The target was glutaredoxin from Salisediminibacterium.

Target sequence: MISEPITVYISKGCPYCEKVIAHLEEHDATFQVKNVSEDDDAFKEWKSINPMGTPLTVKGDRQVLGFSAEKLDALI

Starting nanobody binder, numbered sequentially along the chain: QVQLQESGGGLVQAGGSLRLSCAVSGITSIIPKMYWYRQAPGKQRELVAIIRLTKPPEYADSAKGRFTISRDNTKNTVYLQMDNLKPEDTAVYYCNARINGRDYWGQGTQVTVSS

The predicted pose of the binder on its target:
């Protein structure tokens, strides 16, 4: 069975976005990245989910705003 | 819908250079991990290079020092710069990605290196 995809919403100039991506890569997670600054559809998705900021990591109905290794690990 | 398309192959003399491109269409997200493979006639497909977003690229021993993988995330495109080409590099080159749990392969681009 294919698990729910992980999506990381990022923006230009985002201080913790690279840290989230690096964390997921170090744990060999499968994910995709959407840049809300450069992709209008990504911006609309992000606004509808949680426009409080980036990075926003989403898996199904779960989400992690910002960087938290513990919370991100719970998604993996 | 999601498609990978290689380009940039051709015929080149030994010592020459080629730059391959892999364009992803049908999706606007950035794909974190992408691969180049190649398959020479009568041989199994082999890994050439891996690119990620934050970790350094990885190369097969046969490619190290001669090939460089890079990416342009604004175009969702991955490149393979191949320098100092040898007849042994003659193969069909494929790009590959795993997107939303599925593997996608391009049709391949032929690289032929003559002596």
């Amino acid at each position: 069975m294919i698990s729910e995809p992980i999506t990381v919403y990022i923006s230009k100039g985002c201080p913790y976005c690279e840290k989230v991506i690096a964390h997921l890569e170090e744990h060999d997670a499968t994910f995709q990245v959407k840049n809300v600054s450069e992709d209008d559809d990504a911006f609309k998705e992000w606004k509808s989910i949680n426009p409080m900021g980036t990075p926003l990591t989403v898996k199904g109905d779960r989400q992690v705003l910002g960087f938290s290794a513990e919370k991100l690990d719970a998604l993996i | 819908q999601v498609q990978l398309q290689e380009s940039g192959g051709g015929l080149v003399q030994a010592g020459g250079s080629l730059r391959l491109s892999c364009a992803v269409s049908g999706i606007t997200s950035i794909i974190p991990k992408m691969y180049w493979y190649r398959q020479a006639p009568g041989k199994q497909r082999e890994l050439v290079a891996i690119i990620r977003l934050t970790k350094p690229p990885e190369y097969a021993d046969s490619a190290k020092g001669r090939f460089t993988i890079s990416r342009d995330n604004t175009k969702n495109t991955v490149y393979l710069q191949m320098d100092n080409l040898k007849p042994e590099d003659t193969a069909v080159y494929y790009c590959n990605a795993r997107i939303n749990g599925r593997d996608y392969w391009g049709q391949g681009t032929q690289v032929t290196v003559s002596s």

All structures and binding effects here were computed, and would need experiments to confirm them.

Round 1 changed the binder's T to V at position 28, in CDR1, where threonine had hydrogen-bonded to target D39. The substitution was predicted to leave the binder holding the target less tightly, so the starting design remained the running best. The variant could not be placed reliably on the target. Valine resembles threonine in shape but lacks its hydroxyl, so losing the polar contact may have mattered.

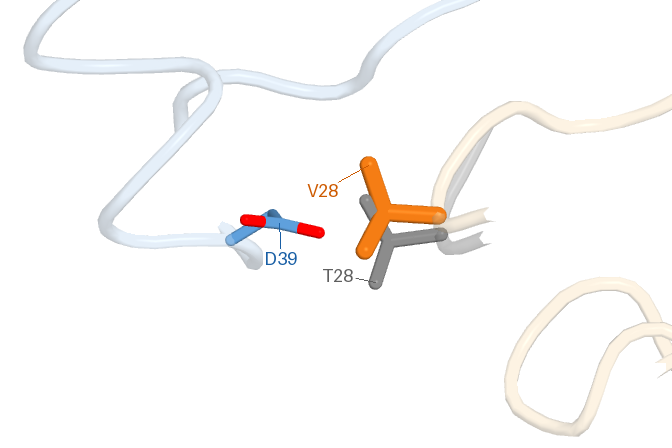
T to V at position 28 near target D39, with the old side chain gray, the new one orange and target residues blue. These views use one predicted model apiece and draw its polar contacts as dashes; the discussion ignores those that don't recur across predictions.

Round 2 tried P to A at position 32, in CDR1, where proline had rested against target F31 and Q32. The verdict was better predicted binding, and the variant became the running best. A32 formed a backbone-to-backbone hydrogen bond with target F31, and both it and binder L53 lay against that residue, while binder I30 lost its packing with target V33. Proline has no backbone NH to donate, so alanine likely helped by extending the pairing along the target's strand.

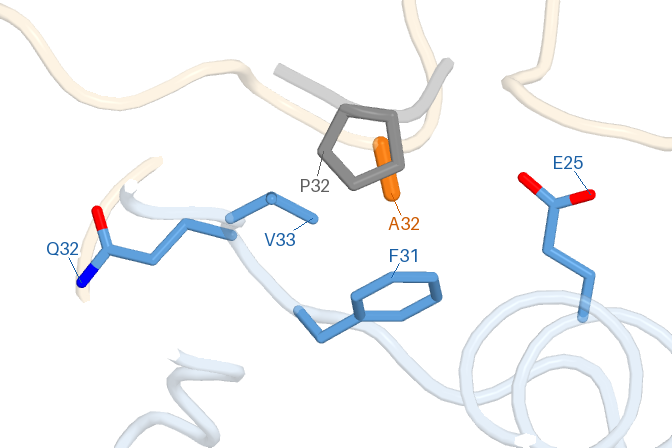
P to A at position 32, with target F31, Q32 and V33.

Round 3 combined T to V at position 28, S to F at position 29 and K to R at position 55. T28 had bonded to target D39, S29 had hydrogen-bonded to target Q32 while nestling against Q32 and K34, and K55, in CDR2, had held target E25 through packing and a backbone hydrogen bond. The combination was expected to impair binding severely and was dropped. No dependable pose emerged. V28 had already been unfavorable alone, and phenylalanine may have added crowding.

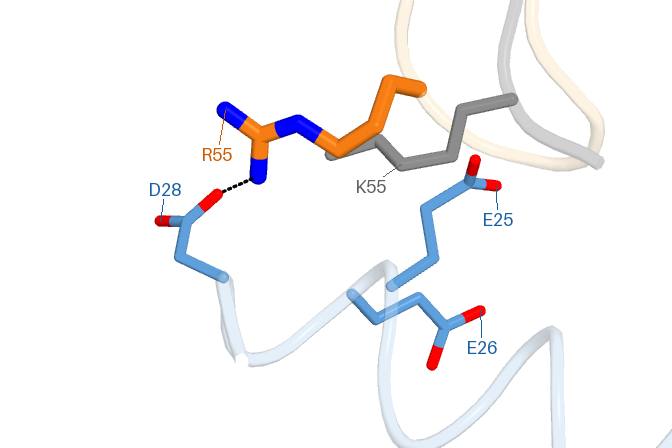
K to R at position 55, with target E25, E26 and D28.

Round 4 made S to T at position 29, the serine beside target Q32 and K34. This was predicted to loosen binding, and serine stayed. T29 touched target K34 but no longer Q32. Binder I30 regained its packing with target V33, but A32 lost its backbone bond to target F31, and binder L53 lost contact there too. The extra methyl group may have nudged the loop out of alignment.

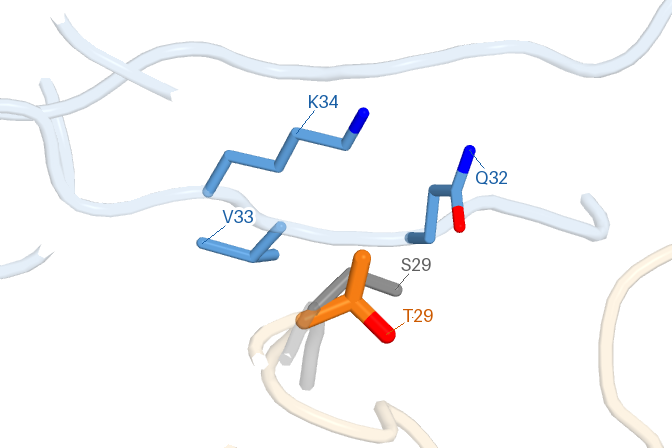
S to T at position 29, with target Q32, V33 and K34.

Round 5 paired T to K at position 28 with G to N at position 101, in CDR3. T28 had bonded to target D39, whereas G101 had no lasting partner. This variant was predicted to bind better, and both substitutions were carried forward. K28 lay against target D39, and N101 hydrogen-bonded to the backbone of target S3 and touched P5, although binder T54 lost contact with target A22. Charge attraction, the new hold near the target's N-terminus, or both could explain the gain.

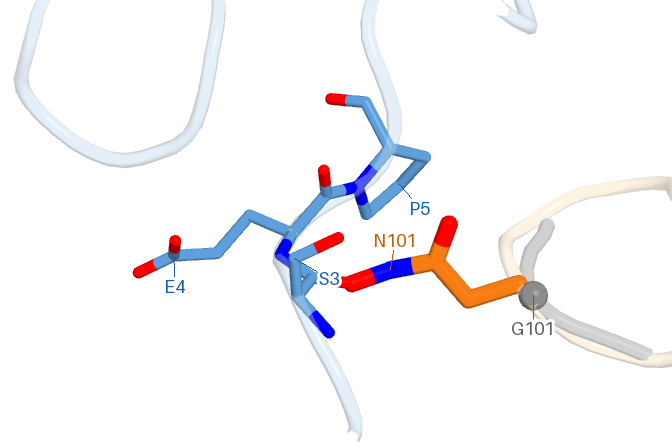
G to N at position 101, with target S3, E4 and P5.

Round 6 made K to R at position 33, in CDR1, and T to M at position 54, in CDR2. K33 had formed a salt bridge with target D28, and T54 had touched target I21 and hydrogen-bonded to E25. The pair was predicted to improve binding and joined the running best. R33 hydrogen-bonded to target T30 and the backbone of D28. M54 kept the backbone bond to target E25, gave up the side-chain one, and stretched across E18, I21 and A22. Flexible methionine plausibly suited this helix face, though its effect could not be separated from arginine's.

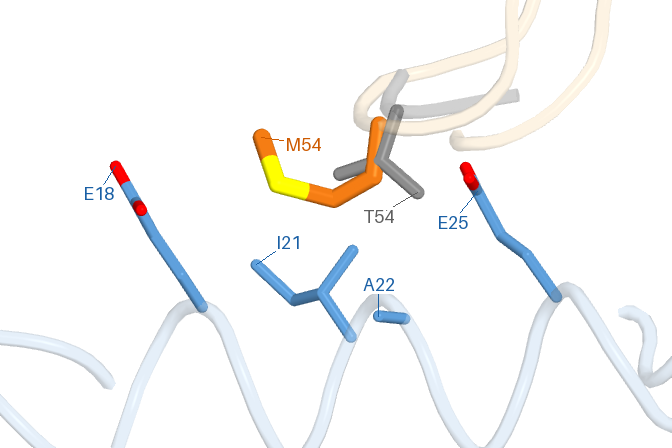
T to M at position 54, with target E18, I21, A22 and E25.

Round 7 tried R to H at position 52 and L to M at position 53, both in CDR2. R52 had leaned on target E25 and formed a salt bridge with D28, while L53 had touched target I21 and bonded through its backbone to E25. The variant was expected to bind about as tightly, and the running best stood. H52 lost the salt bridge and only grazed target E25, while M53 kept leucine's contacts and added target V33. The effects may have cancelled, or both been small.

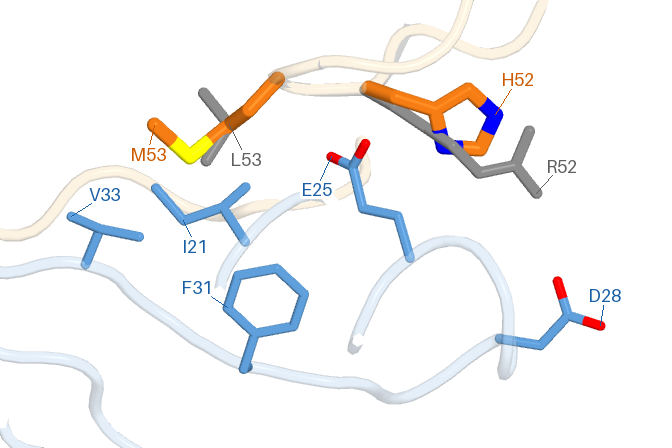
L to M at position 53 and R to H at position 52, with target I21, E25, D28 and V33.

Round 8 combined I to E at position 27, K to W at position 28 and L to D at position 53. The old residues had respectively brushed target Q32, lain against D39, and engaged I21 and E25. The prediction was far worse binding, and the set was discarded. No trustworthy pose was available to explain it, but aspartate beside the target's hydrophobic I21 and acidic E25 was a reasonable suspect.

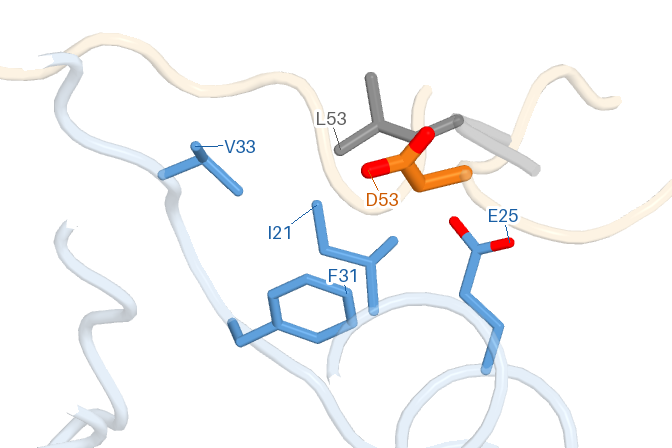
L to D at position 53, overlaid on the earlier design's pose, with target I21, E25, F31 and V33.

Round 9 made I to A at position 27 and I to T at position 30, both in CDR1. I27 had skimmed target Q32, and I30 had paired backbones with target V33. These substitutions greatly weakened the modelled binding and were not kept. The variant's placement was uncertain, and the old contacts did not explain so large a loss. The isoleucines may have supported the loop's shape.

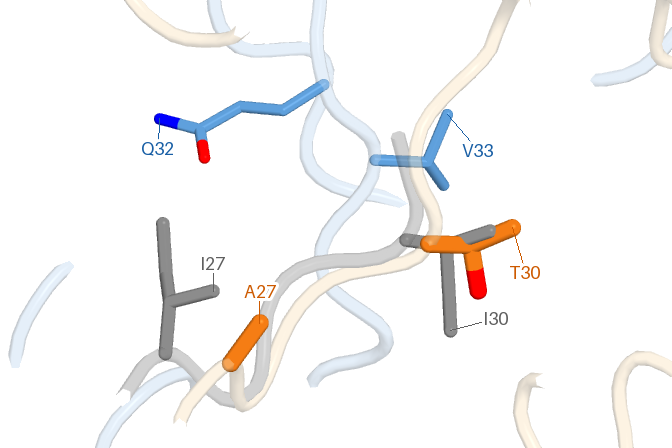
I to T at position 30 and I to A at position 27, with target Q32 and V33.

Round 10 tried S to Q at position 29 and A to L at position 32. S29 had sat against target Q32 and K34, and A32 had paired with target F31. The resulting binder was predicted to hold on far less tightly and was set aside. It had no convincing pose, perhaps because larger side chains kept the backbones apart.

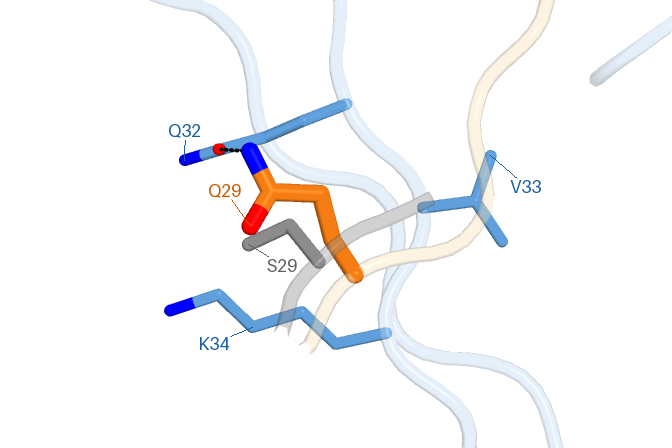
S to Q at position 29, with target Q32, V33 and K34.

Round 11 made A to P at position 32 and N to G at position 101, restoring the starting residues. A32 and N101 had bonded to the backbones of target F31 and S3, respectively. Here the computed binding was far worse, so the running best stayed. P32 touched target F31 and Q32, G101 merely grazed target I2, and binder I30 settled against target V33. The lost hydrogen bonds likely mattered, consistent with rounds 2 and 5.

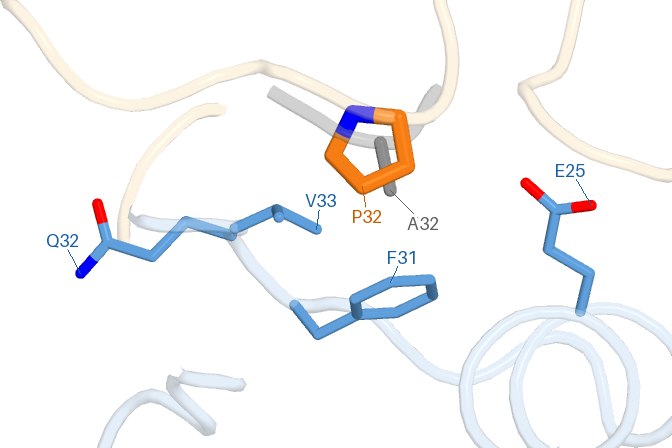
A to P at position 32, with target F31, Q32 and V33.

Round 12 combined R to H at position 52 with two CDR3 substitutions, R to T at position 98 and D to N at position 103. R52 had engaged target E25 and D28, R98 had touched target T30, and D103 had no persistent contact. The set was expected to improve binding and became the running best. H52 rested on target E25 without the D28 salt bridge, T98 still touched target T30, and N103 found no stable partner. These contacts did not explain the gain.

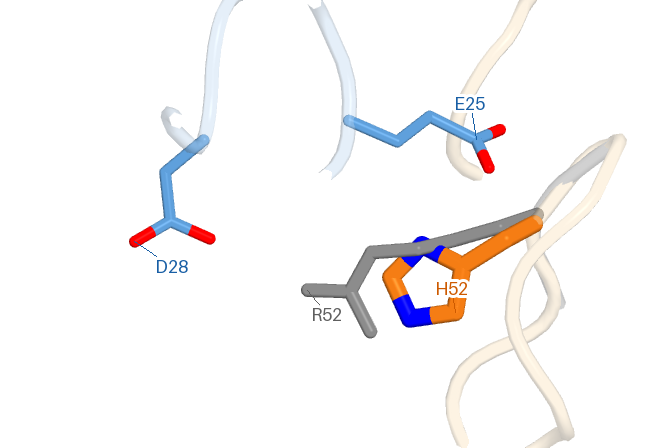
R to H at position 52, with target E25 and D28.

Round 13 tried S to V at position 29, L to V at position 53 and T to W at position 98. S29 had met target Q32 and K34, L53 target I21 and E25, and T98 target T30. Together the changes left predicted binding much weaker, and none was kept. No reliable complex emerged. Valine at position 29 branches like the threonine of round 4 and lacks a hydroxyl, but either other substitution could also have contributed.

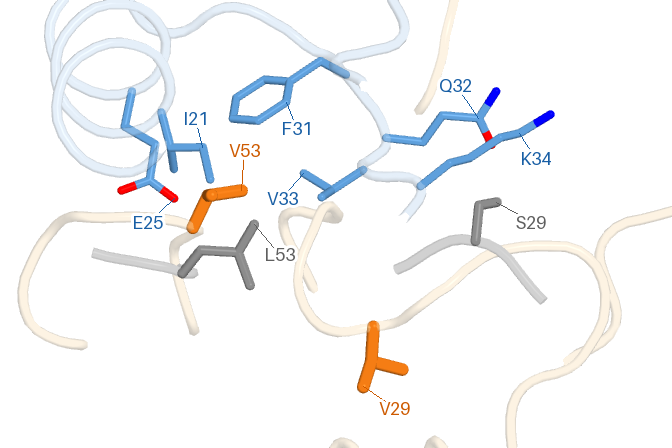
L to V at position 53 and S to V at position 29, overlaid on the earlier design's pose, with target I21, E25, Q32 and K34.

Round 14 made I to Y at position 30, whose backbone had paired with target V33. This variant was expected to bind worse, and isoleucine stayed. Y30 kept the pairing, pressed against target V33 and added a hydrogen bond to E38, so the contacts did not account for the loss. Accommodating the ring, or stripping water from the glutamate, may have cost more than it returned.

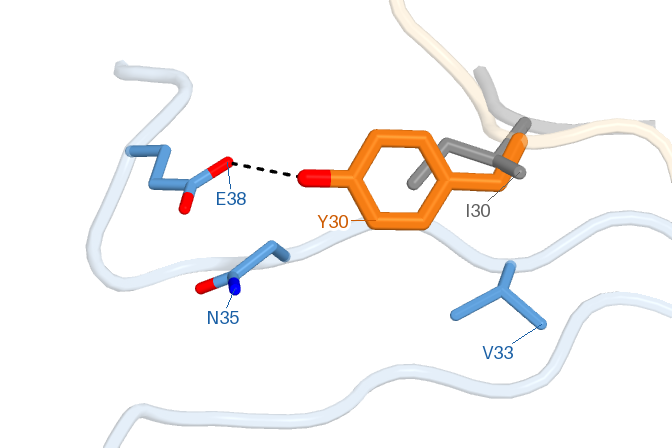
I to Y at position 30, with target V33, N35 and E38.

Round 15 paired S to F at position 29 with M to N at position 54. S29 had contacted target Q32 and K34, and M54 had covered target E18, I21 and A22 while bonding to E25. The pair was computed to impair binding sharply and was dropped. The binder could not be positioned with confidence. Crowding at the strand and lost nonpolar coverage of the helix were both plausible causes.

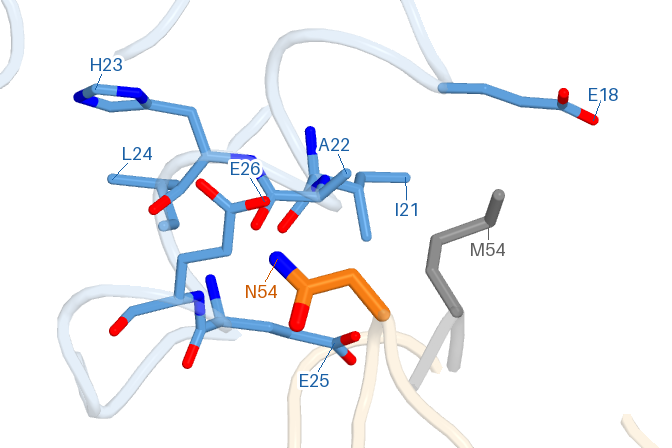
M to N at position 54, overlaid on the earlier design's pose, with target E18, I21, A22 and E25.

Round 16 tried I to M at position 30 and L to I at position 53. I30 had paired with target V33, and L53 had engaged target I21 and E25. The variant was predicted to bind less tightly and was not adopted. Those contacts all survived, and I53 also reached target V33, leaving no evident cause. Side-chain shape may have mattered beyond hydrophobicity.

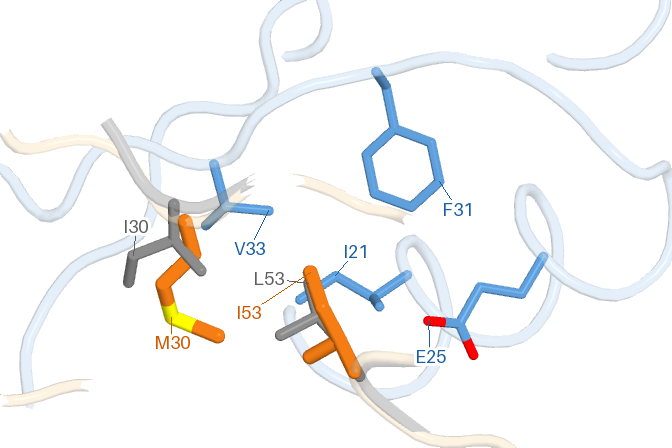
L to I at position 53 and I to M at position 30, with target I21, E25, F31 and V33.

Round 17 made K to Y at position 55 and N to V at position 101. K55 had held target E25 and formed a salt bridge with D28, while N101 had hydrogen-bonded to target S3 and E4 and touched P5. Modelled binding came out far worse, and the running best stood. Y55 retained only the backbone bond to target E25, and V101 lay against target S3, E4 and P5 without hydrogen bonds. Packing apparently could not replace the lost polar interactions, though neither substitution was tested alone.

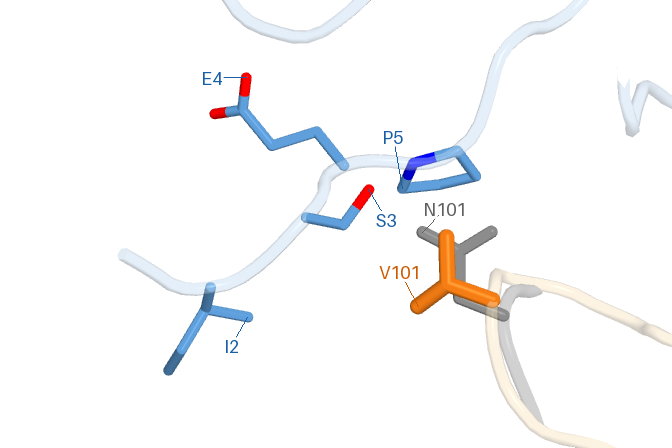
N to V at position 101, with target I2, S3, E4 and P5.

The overall best was the design from round 12, which differed from the start in carrying K28, A32, R33, H52, M54, T98, N101 and N103. It was predicted to bind far better than the starting nanobody, with a confidently modelled interface.

Final sequence: QVQLQESGGGLVQAGGSLRLSCAVSGIKSIIARMYWYRQAPGKQRELVAIIHLMKPPEYADSAKGRFTISRDNTKNTVYLQMDNLKPEDTAVYYCNATINNRNYWGQGTQVTVSS

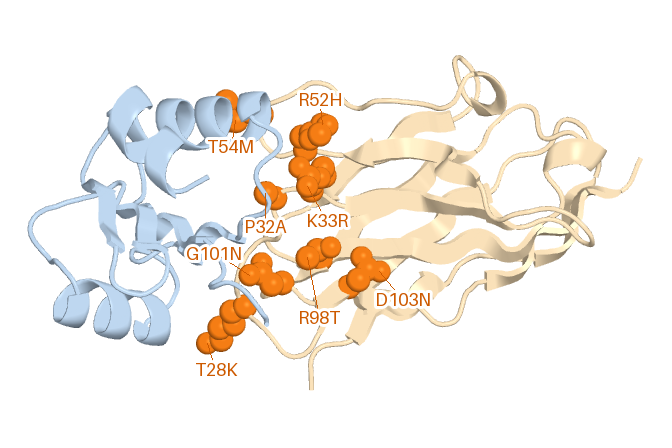
The whole final complex, with the target pale blue, the binder pale orange and side chains that differ from the start as orange spheres.

The predictions favored a binder whose CDR1 paired backbones with target F31 and V33. That meant a small residue with a free NH at position 32, serine at position 29 to bond with target Q32, and isoleucine at position 30. Against the target's helix, they favored nonpolar L53 and M54 over target I21, with the backbone of binder positions 53 to 55 holding target E25. Around this core, the preferred design placed K28 by target D39, R33 by target A29 and T30, K55 by target D28, N100 by target P5 and Q32, and N101 by target S3 and E4, although none of these polar residues was tested on its own.

The predictions disfavored proline at position 32, valine at position 28, branched or bulky residues at position 29, and replacements for I30. They also went against combinations that put short polar residues at positions 53 or 54 or removed the polar contacts of positions 55 and 101. Added contacts alone did not ensure better predicted binding, and the favored designs preserved the close backbone fit while adding suitable chemistry around it.